Student: What are the two sequences we start from?

Tutor: The target is an Mth938-like domain-containing protein from Burkholderiales: MKLHAERIEGTNAIARHGKDGVMVNGVQFTSSVVVPWTGLVTLWPVARFADLNTEHFAALAQHEPELILFGSGEKLRFPPASLLRTLIDRRIGFETMDTAAACRTYNVLLSEGRNVVAGLLFEH

The binder is an antibody Fv: VH: EVKLQESGPGLVAPSQSLSITCTVSGFSLTSKILNWVRQPPGKGLEWLGMISGDGYTSYNSALKSRLSISKDNSKSQVFLKMNSLQTDDTARYYCARAQRIDTSLAMLYWGQGTSVTVSS VL: DIELTQSPASLAVSLGQRATISCRASKSVTRSWGNTLFWYQQKPGQPPKLLIYLASNRASGVPDRFWGSGSGTDFTLNIHPVEEEDAATYYCQHRYASTYTFGAGTKLEIK

The predicted pose of the binder on its target:
């Protein structure tokens, strides 16, 4: 339906964020999500930091971002470098912070026109 | 080896529609952003729009109502359609692939372009 | 929207001399991660070729005689010494999100 195509031309600003999730484009997400600067906001099928694998991080590279922001949940936690192989091989910038900081940093970079993708972990 | 090649109709009448195909090789369309850029004879470059690996599109706001970009991943082809052609749409049309270089994206790979003349 | 104004529209330079090409942005293109301005070279009958990224970095294979400088709204591309193969049109470019904007171009001729 062409109405949806017009809706996706904007950028994906995070309107609200909290411990329970984020709101993007009028939609509330309560589980882990991938938020690209443009395009569809998708579920990130991981609910716990310990369950992160190389495929989860590789999925963040799908739109050829200039920078990936990883929100590691309520606390800052660094993934092992072995999980980042796809990103390292592609030389994609990668920054880790807690999820609240990632949302704020994402919005700043988005407002500057950066092609940024946020992988936001929510553990419930 | 990354290659991009445009093909189009050459000559098109005013008020008709333009269709141009970009055929790619050496990479998968599911993982890369493809851009369309045109250049009128003797003039500068004008960005028209893009399609992402997921199929998400973005267009030059001045031309948006007349443009459509689509692709067929299995055929390695990206398509540009432009409606309601006028003579000032005469240009060489390029496809170009965005590539990350250091901390930024730039159009590193370009096709040779295909010439389109809009004339009665 | 950001507009890019290039000057001069054309210039003729003798072999071995210096060419200086200017690009002025209507608003600052300096960002927290760098100066988001790029230079492309286009020789007659060829597609554009990336020359300089993020204002001052040479793309792979670009000779040292090309260099870019500037920040904010004012940028330059310098070519020294100018060689025969440098006859081309040079474009500055800015990108904001998925949108690309090009300057009108500067034609360099060898006299």
């Amino acid at each position: 339906m062409k109405l949806h195509a017009e809706r996706i031309e904007g950028t994906n600003a995070i309107a609200r964020h909290g411990k329970d999730g984020v709101m993007v484009n009028g939609v509330q997400f309560t589980s882990s999500v991938v938020v690209p600067w443009t395009g569809l906001v998708t579920l990130w099928p991981v609910a716990r930091f310990a369950d992160l694998n190389t495929e989860h991080f590789a999925a963040l590279a799908q739109h050829e971002p200039e920078l990936i922001l990883f929100g590691s949940g309520e606390k800052l936690r660094f993934p092992p470098a072995s999980l980042l192989r796809t990103l390292i091989d592609r030389r994609i910038g990668f920054e880790t912070m807690d999820t609240a900081a990632a949302c704020r940093t994402y919005n700043v970079l988005l407002s500057e026109g950066r092609n940024v993708v946020a992988g936001l972990l929510f553990e419930h | 080896e990354v290659k991009l090649q445009e093909s189009g109709p050459g000559l098109v009448a005013p008020s008709q529609s333009l269709s141009i195909t970009c055929t790619v090789s050496g990479f998968s369309l599911t993982s890369k952003i493809l851009n369309w850029v045109r250049q009128p004879p003797g003039k500068g470059l004008e960005w028209l729009g893009m399609i992402s690996g997921d199929g998400y599109t973005s267009y030059n706001s001045a031309l948006k109502s007349r443009l459509s970009i689509s692709k067929d991943n299995s055929k390695s082809q990206v398509f540009l359609k432009m409606n309601s052609l006028q003579t000032d749409d005469t240009a060489r049309y390029y496809c170009a692939r965005a590539q990350r270089i250091d901390t930024s994206l730039a159009m590193l790979y370009w096709g040779q372009g295909t010439s389109v003349t809009v004339s009665s | 929207d950001i507009e890019l104004t290039q000057s001069p529209a054309s210039l003729a330079v003798s072999l071995g001399q210096r060419a200086t090409i200017s690009c002025r942005a209507s608003k600052s293109v300096t960002r927290s991660w760098g100066n988001t301005l790029f230079w492309y070279q286009q020789k007659p009958g060829q597609p554009p070729k990336l020359l300089i990224y993020l204002a001052s970095n040479r793309a792979s294979g670009v000779p040292d005689r090309f260099w870019g400088s500037g920040s904010g709204t004012d940028f330059t591309l310098n070519i020294h010494p100018v060689e025969e193969e440098d006859a081309a049109t040079y474009y500055c470019q800015h990108r904001y999100a998925s949108t690309y904007t090009f300057g009108a171009g500067t034609k360099l001729e060898i006299k």

H: and L: mark its heavy and light chains, each numbered sequentially, and unprefixed residues are the target's. Every structure and binding effect here is a prediction, not a measurement.

Student: Where does the antibody sit?

Tutor: Mostly on loops, around W37 to G39, E64 to E66, R91 to I92 and G113 to N115. H:K32 forms a salt bridge with E64, L:R95 forms one with E66, and CDR-L1 lies against the helical residue E112.

Student: What does H:Y56->W do in CDR-H2?

Tutor: Computed binding goes down. The tyrosine rests against I8, T38 and G39 and hydrogen-bonds to T38 and the G10 backbone. Tryptophan is bulkier and lacks the hydroxyl, so it may fit poorly, but the mutant's placement is too uncertain to tell. We keep the starting design.

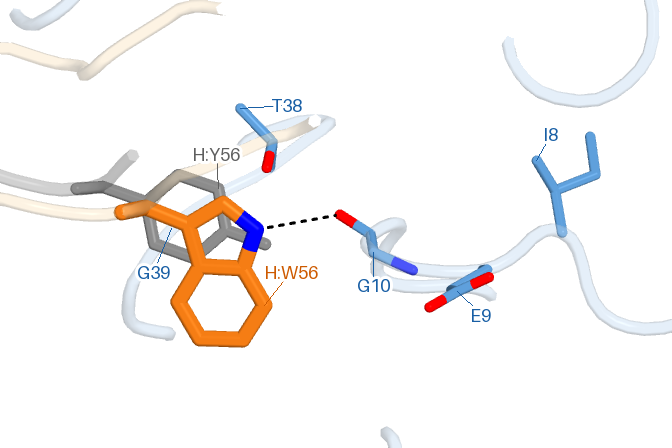
H:Y56->W beside I8, E9, G10, T38 and G39, with the old side chain gray, the new one orange and target residues blue. Here and below, any dashes link polar atoms that lie close in one sampled model; the text goes by what most predictions agree on, which may be fewer bonds.

Student: And H:R100->N, in CDR-H3?

Tutor: Computed binding goes down sharply, so arginine stays. It hydrogen-bonds to the R91 backbone and leans on I92. The shorter asparagine may not reach them in this setting, though there is no reliable structure to check.

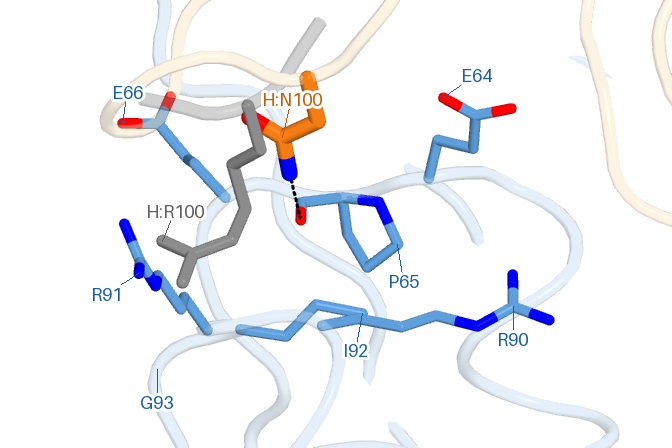
H:R100->N with E64 to E66 and R90 to G93.

Student: How about H:S52->E together with L:R95->S?

Tutor: That mutant is set aside, with computed binding far down and no dependable placement. H:S52 only grazes H63, whereas L:R95, in CDR-L3, pairs with E66 and hydrogen-bonds to N115. Removing a positive charge and adding a negative one near an acidic loop plausibly hurts, but the effects can't be separated.

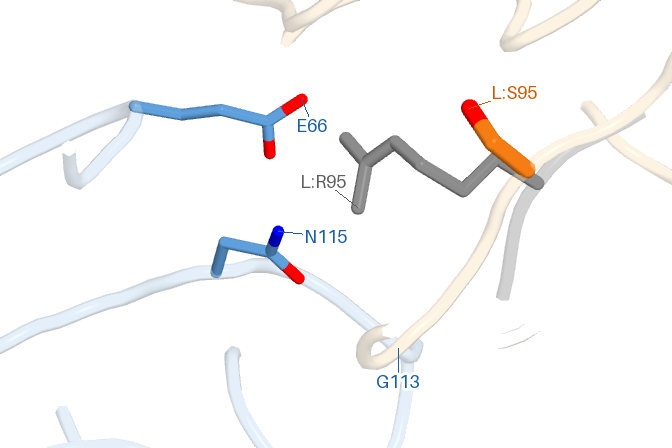
L:R95->S, laid onto the earlier pose, with E66, G113 and N115.

Student: What about L:R95->K alone?

Tutor: Computed binding goes up, and this becomes the working design. Lysine keeps the E66 salt bridge and the N115 hydrogen bond. Elsewhere, H:D54 trades its bond with H63 for one to the L40 backbone, and H:Y56 settles against G10. Either positive side chain can evidently serve E66, and the contacts don't clearly explain lysine's advantage.

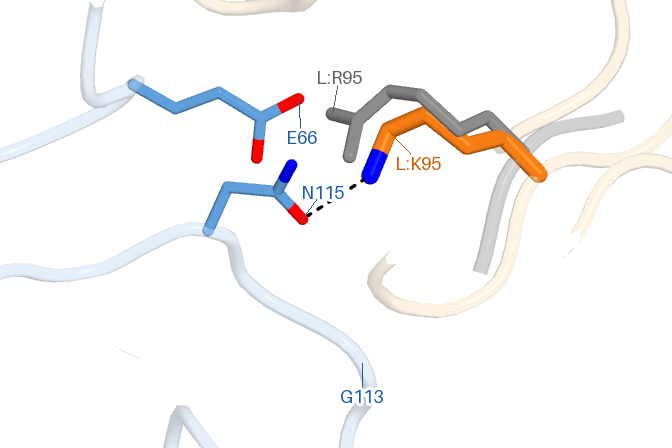
L:R95->K with E66, G113 and N115.

Student: What happens with L:A97->Y in the same loop?

Tutor: Computed binding goes down, and alanine stays. Both residues touch G113 and bond to it backbone to backbone. Tyrosine also reaches T11, W37, L110 and R114 and hydrogen-bonds to the L110 backbone. Those additions don't explain the loss. Perhaps the ring crowds a close backbone pairing.

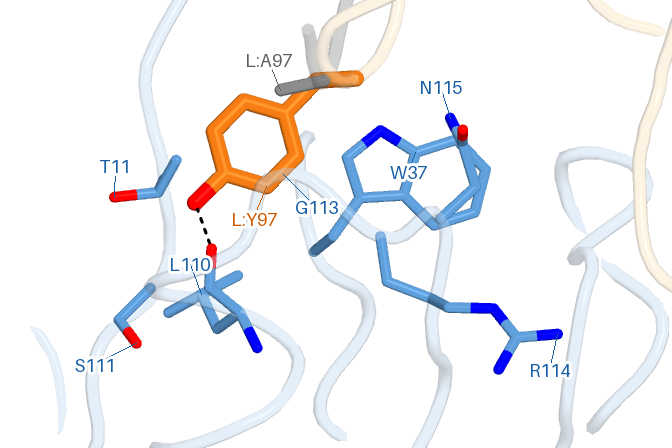
L:A97->Y among T11, W37, L110, S111 and G113 to N115.

Student: And H:G53->P with H:S104->T?

Tutor: Up goes computed binding, and both join the working design. In CDR-H2, proline sits against H63, which glycine hardly reached. In CDR-H3, threonine preserves serine's hydrogen bond to E66. Meanwhile H:R100 switches its bonding from the R90 and R91 backbone to that of P65, and H:K64 loses a salt bridge with E9. Both new residues restrict backbone motion, which may help, but neither can take the credit alone.

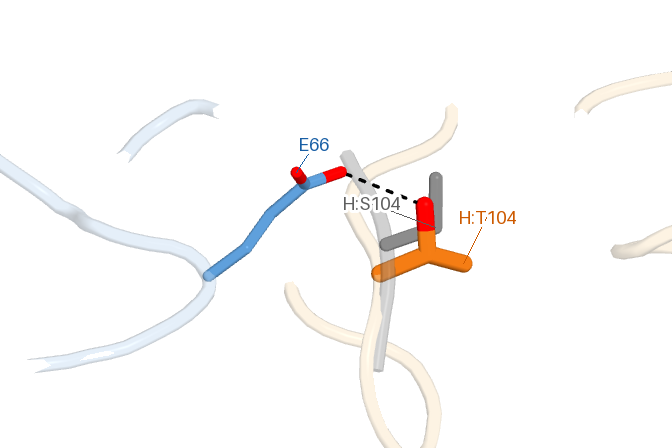
H:S104->T beside E66.

Student: Suppose we combine H:I33->F, H:D54->R, H:T103->W and L:S32->E?

Tutor: Computed binding goes a long way down, and none is kept. In the working design, H:I33 touches E64, H:D54 bonds to the L40 backbone, H:T103 uses its backbone to bond with R114, and L:S32 bonds to E112. The mutant can't be placed with confidence. Added bulk is one suspect, and repulsion between the new glutamate and E112 is another.

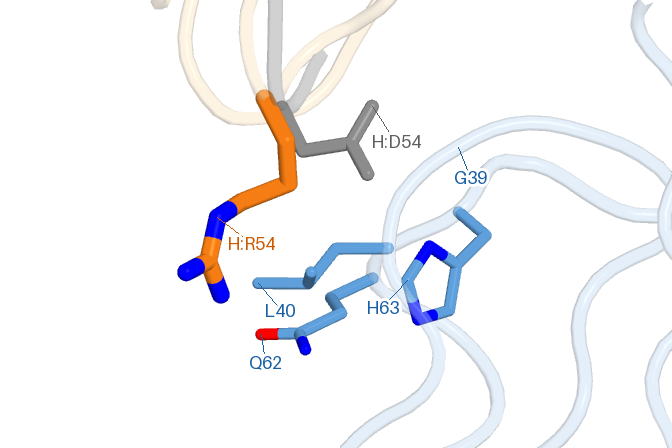
H:D54->R, laid onto the earlier pose, with G39, L40, Q62 and H63.

Student: What of H:R100->I, H:T104->K, L:R31->K and L:A97->N?

Tutor: We discard them, as computed binding goes down steeply and the arrangement becomes uncertain. The original residues hydrogen-bond to the P65 backbone, E66, the E112 backbone and the G113 backbone, respectively. Isoleucine's side chain cannot donate a hydrogen bond, which may matter, but any of these mutations could be responsible.

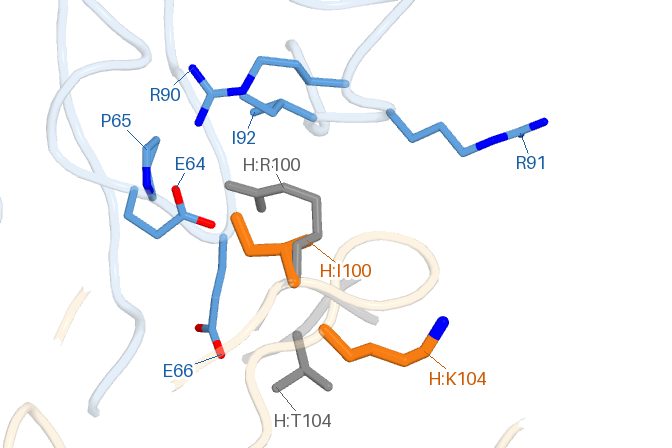
H:R100->I and H:T104->K, laid onto the earlier pose, with E64 to E66 and R90 to I92.

Student: And H:R100->F by itself?

Tutor: Computed binding goes far down, leaving the working design unchanged. Arginine touches I92 and bonds to the P65 backbone. Phenylalanine might supply nonpolar contact, but its ring has no donor for a backbone carbonyl. That is an inference, since no trustworthy complex emerges.

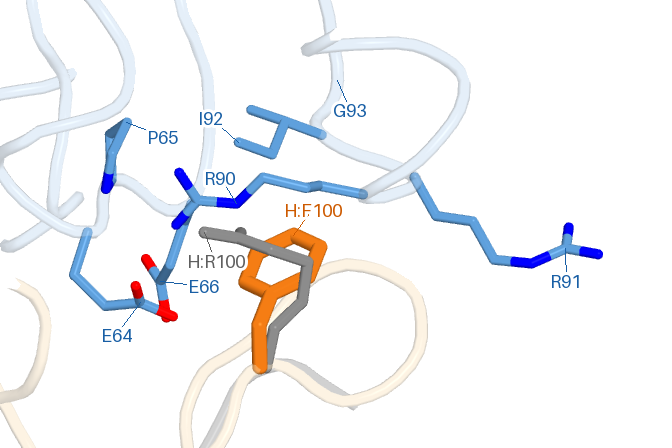
H:R100->F, laid onto the earlier pose, with E64 to E66 and R90 to G93.

Student: What does H:R100->N do in the present working design?

Tutor: This time computed binding goes up, and we carry it forward. Asparagine keeps the P65 backbone bond and rests on R91 instead of I92. H:S31 gains a backbone bond to R90, and H:T103 gains contact with G93 and further bonding to R114, while H:T104 loses its bond to E66.

The same mutation fared badly before L:K95, H:P53 and H:T104 arrived. They may have shifted the loop so that a short donor can reach P65. A mutation's value can depend on the rest of the design.

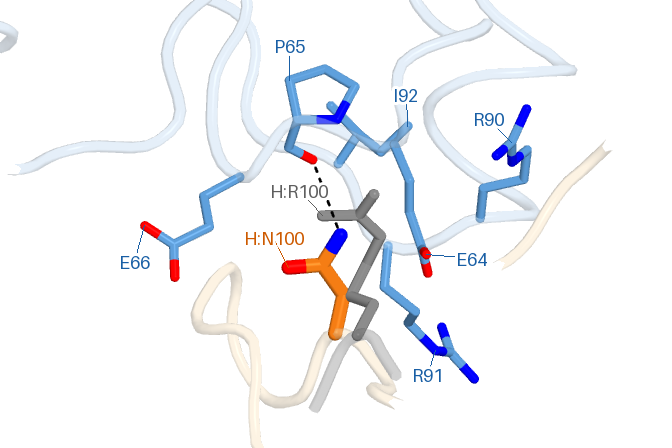
H:R100->N with E64 to E66 and R90 to I92.

Student: How do H:D54->R, H:Y56->F, H:L105->F and L:S32->L fare together?

Tutor: Computed binding goes down heavily, with no credible placement, so they are dropped. H:D54 now bonds to H63, H:Y56 touches G39, and L:S32 bonds to E112. H:L105 lies against E64, E66 and N115, its backbone bonded to E66. Phenylalanine might crowd that spot, and leucine lacks serine's hydroxyl for E112, but neither idea is tested separately.

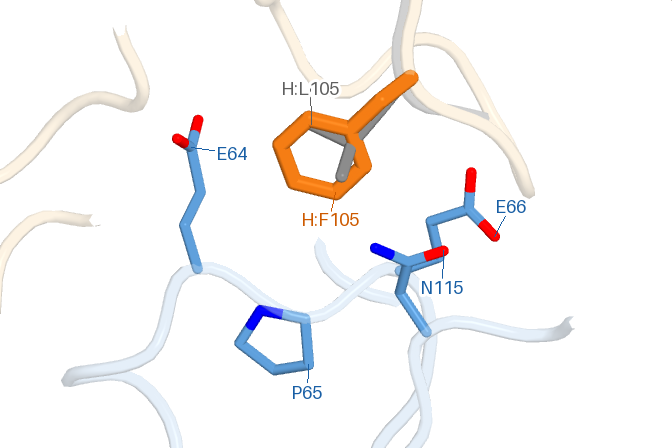
H:L105->F, laid onto the earlier pose, with E64 to E66 and N115.

Student: And H:S31->N, H:Y56->I, H:T103->Q and L:Y96->S?

Tutor: With these, computed binding goes up, and all enter the working design. H:N31, in CDR-H1, keeps the backbone bond to R90 and also nestles against it. H:I56 touches T38 as well as G39. H:Q103 retains the G93 contact and its backbone bond to R114, gives up threonine's other bonding there, and pairs backbone to backbone with R91.

L:S96 loses tyrosine's bond to the S111 backbone and its close contact with S111 to G113, while neighboring L:A97 comes against W37 and N115. The loops may be seating better, but the gain belongs to the group.

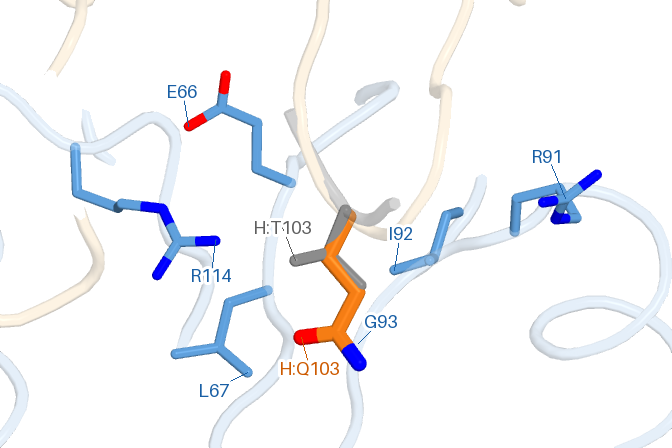
H:T103->Q with E66, L67, R91 to G93 and R114.

Student: What about H:I33->V with L:K95->W?

Tutor: Computed binding goes down markedly, so both originals stay. H:I33 bonds to E64 through its backbone, which valine could also do. Tryptophan, however, cannot replace lysine's salt bridge with E66 and brings a large ring next to N115. That makes it the likelier cause, though it isn't isolated and the mutant's structure is unreliable.

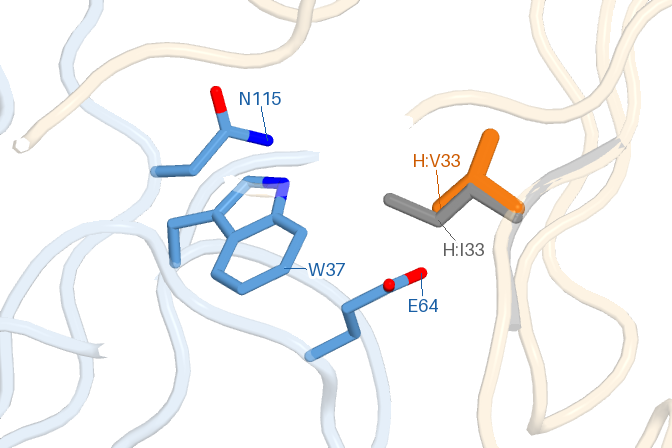
H:I33->V, laid onto the earlier pose, with W37, E64 and N115.

Student: And H:N31->Q, H:I33->Y, H:N100->Q and L:R31->G?

Tutor: Computed binding goes down by a wide margin, and we keep none. The originals hydrogen-bond to R90, E64, the P65 backbone and the E112 backbone, respectively. Longer amides and a tyrosine may disturb the fit, while glycine removes a side chain that lies along E112. Without a convincing model, the cause stays open.

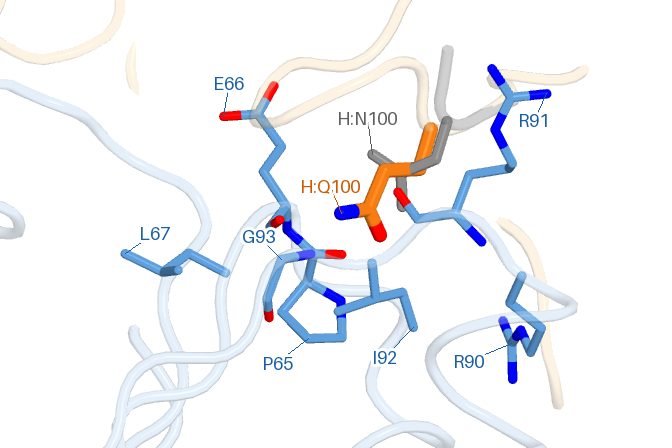
H:N100->Q, laid onto the earlier pose, with P65 to L67 and R90 to G93.

Student: Which design is best overall?

Tutor: The one carrying H:S31->N, H:G53->P, H:Y56->I, H:R100->N, H:T103->Q, H:S104->T, L:R95->K and L:Y96->S. Its computed binding is far above the start's, and its interface is confidently predicted: VH: EVKLQESGPGLVAPSQSLSITCTVSGFSLTNKILNWVRQPPGKGLEWLGMISPDGITSYNSALKSRLSISKDNSKSQVFLKMNSLQTDDTARYYCARAQNIDQTLAMLYWGQGTSVTVSS VL: DIELTQSPASLAVSLGQRATISCRASKSVTRSWGNTLFWYQQKPGQPPKLLIYLASNRASGVPDRFWGSGSGTDFTLNIHPVEEEDAATYYCQHKSASTYTFGAGTKLEIK

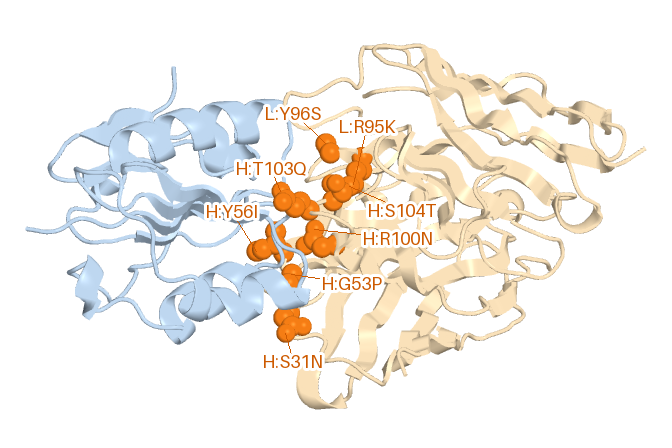
The final complex, with the target pale blue, the binder pale orange and side chains that differ from the start as orange spheres.

Student: So what does this target want from a binder?

Tutor: The predictions favor positive partners for its acidic loop, H:K32 for E64 and L:K95 for E66, although H:K32 also sits near the like-charged R90. They favor a hydrogen-bond donor at H:100, with asparagine preferred only once other mutations are in place. Backbone hydrogen bonds run from H:N31, H:I33, H:Q103, H:L105 and L:A97 to R90, E64, R91, E66 and G113, respectively.

Around these, the best design sets compact nonpolar side chains: H:P53 against H63, H:I56 against T38 and G39, H:L105 against the acidic loop and L:A97 against W37. E112 is held by polar L:R31 and L:S32 and covered by L:W33.

The predictions argue against tryptophan at H:56, phenylalanine at H:100 and tyrosine at L:97. Less certainly, since those mutations came with others, they also disfavor removing the charge at L:95 or the hydroxyl at L:32.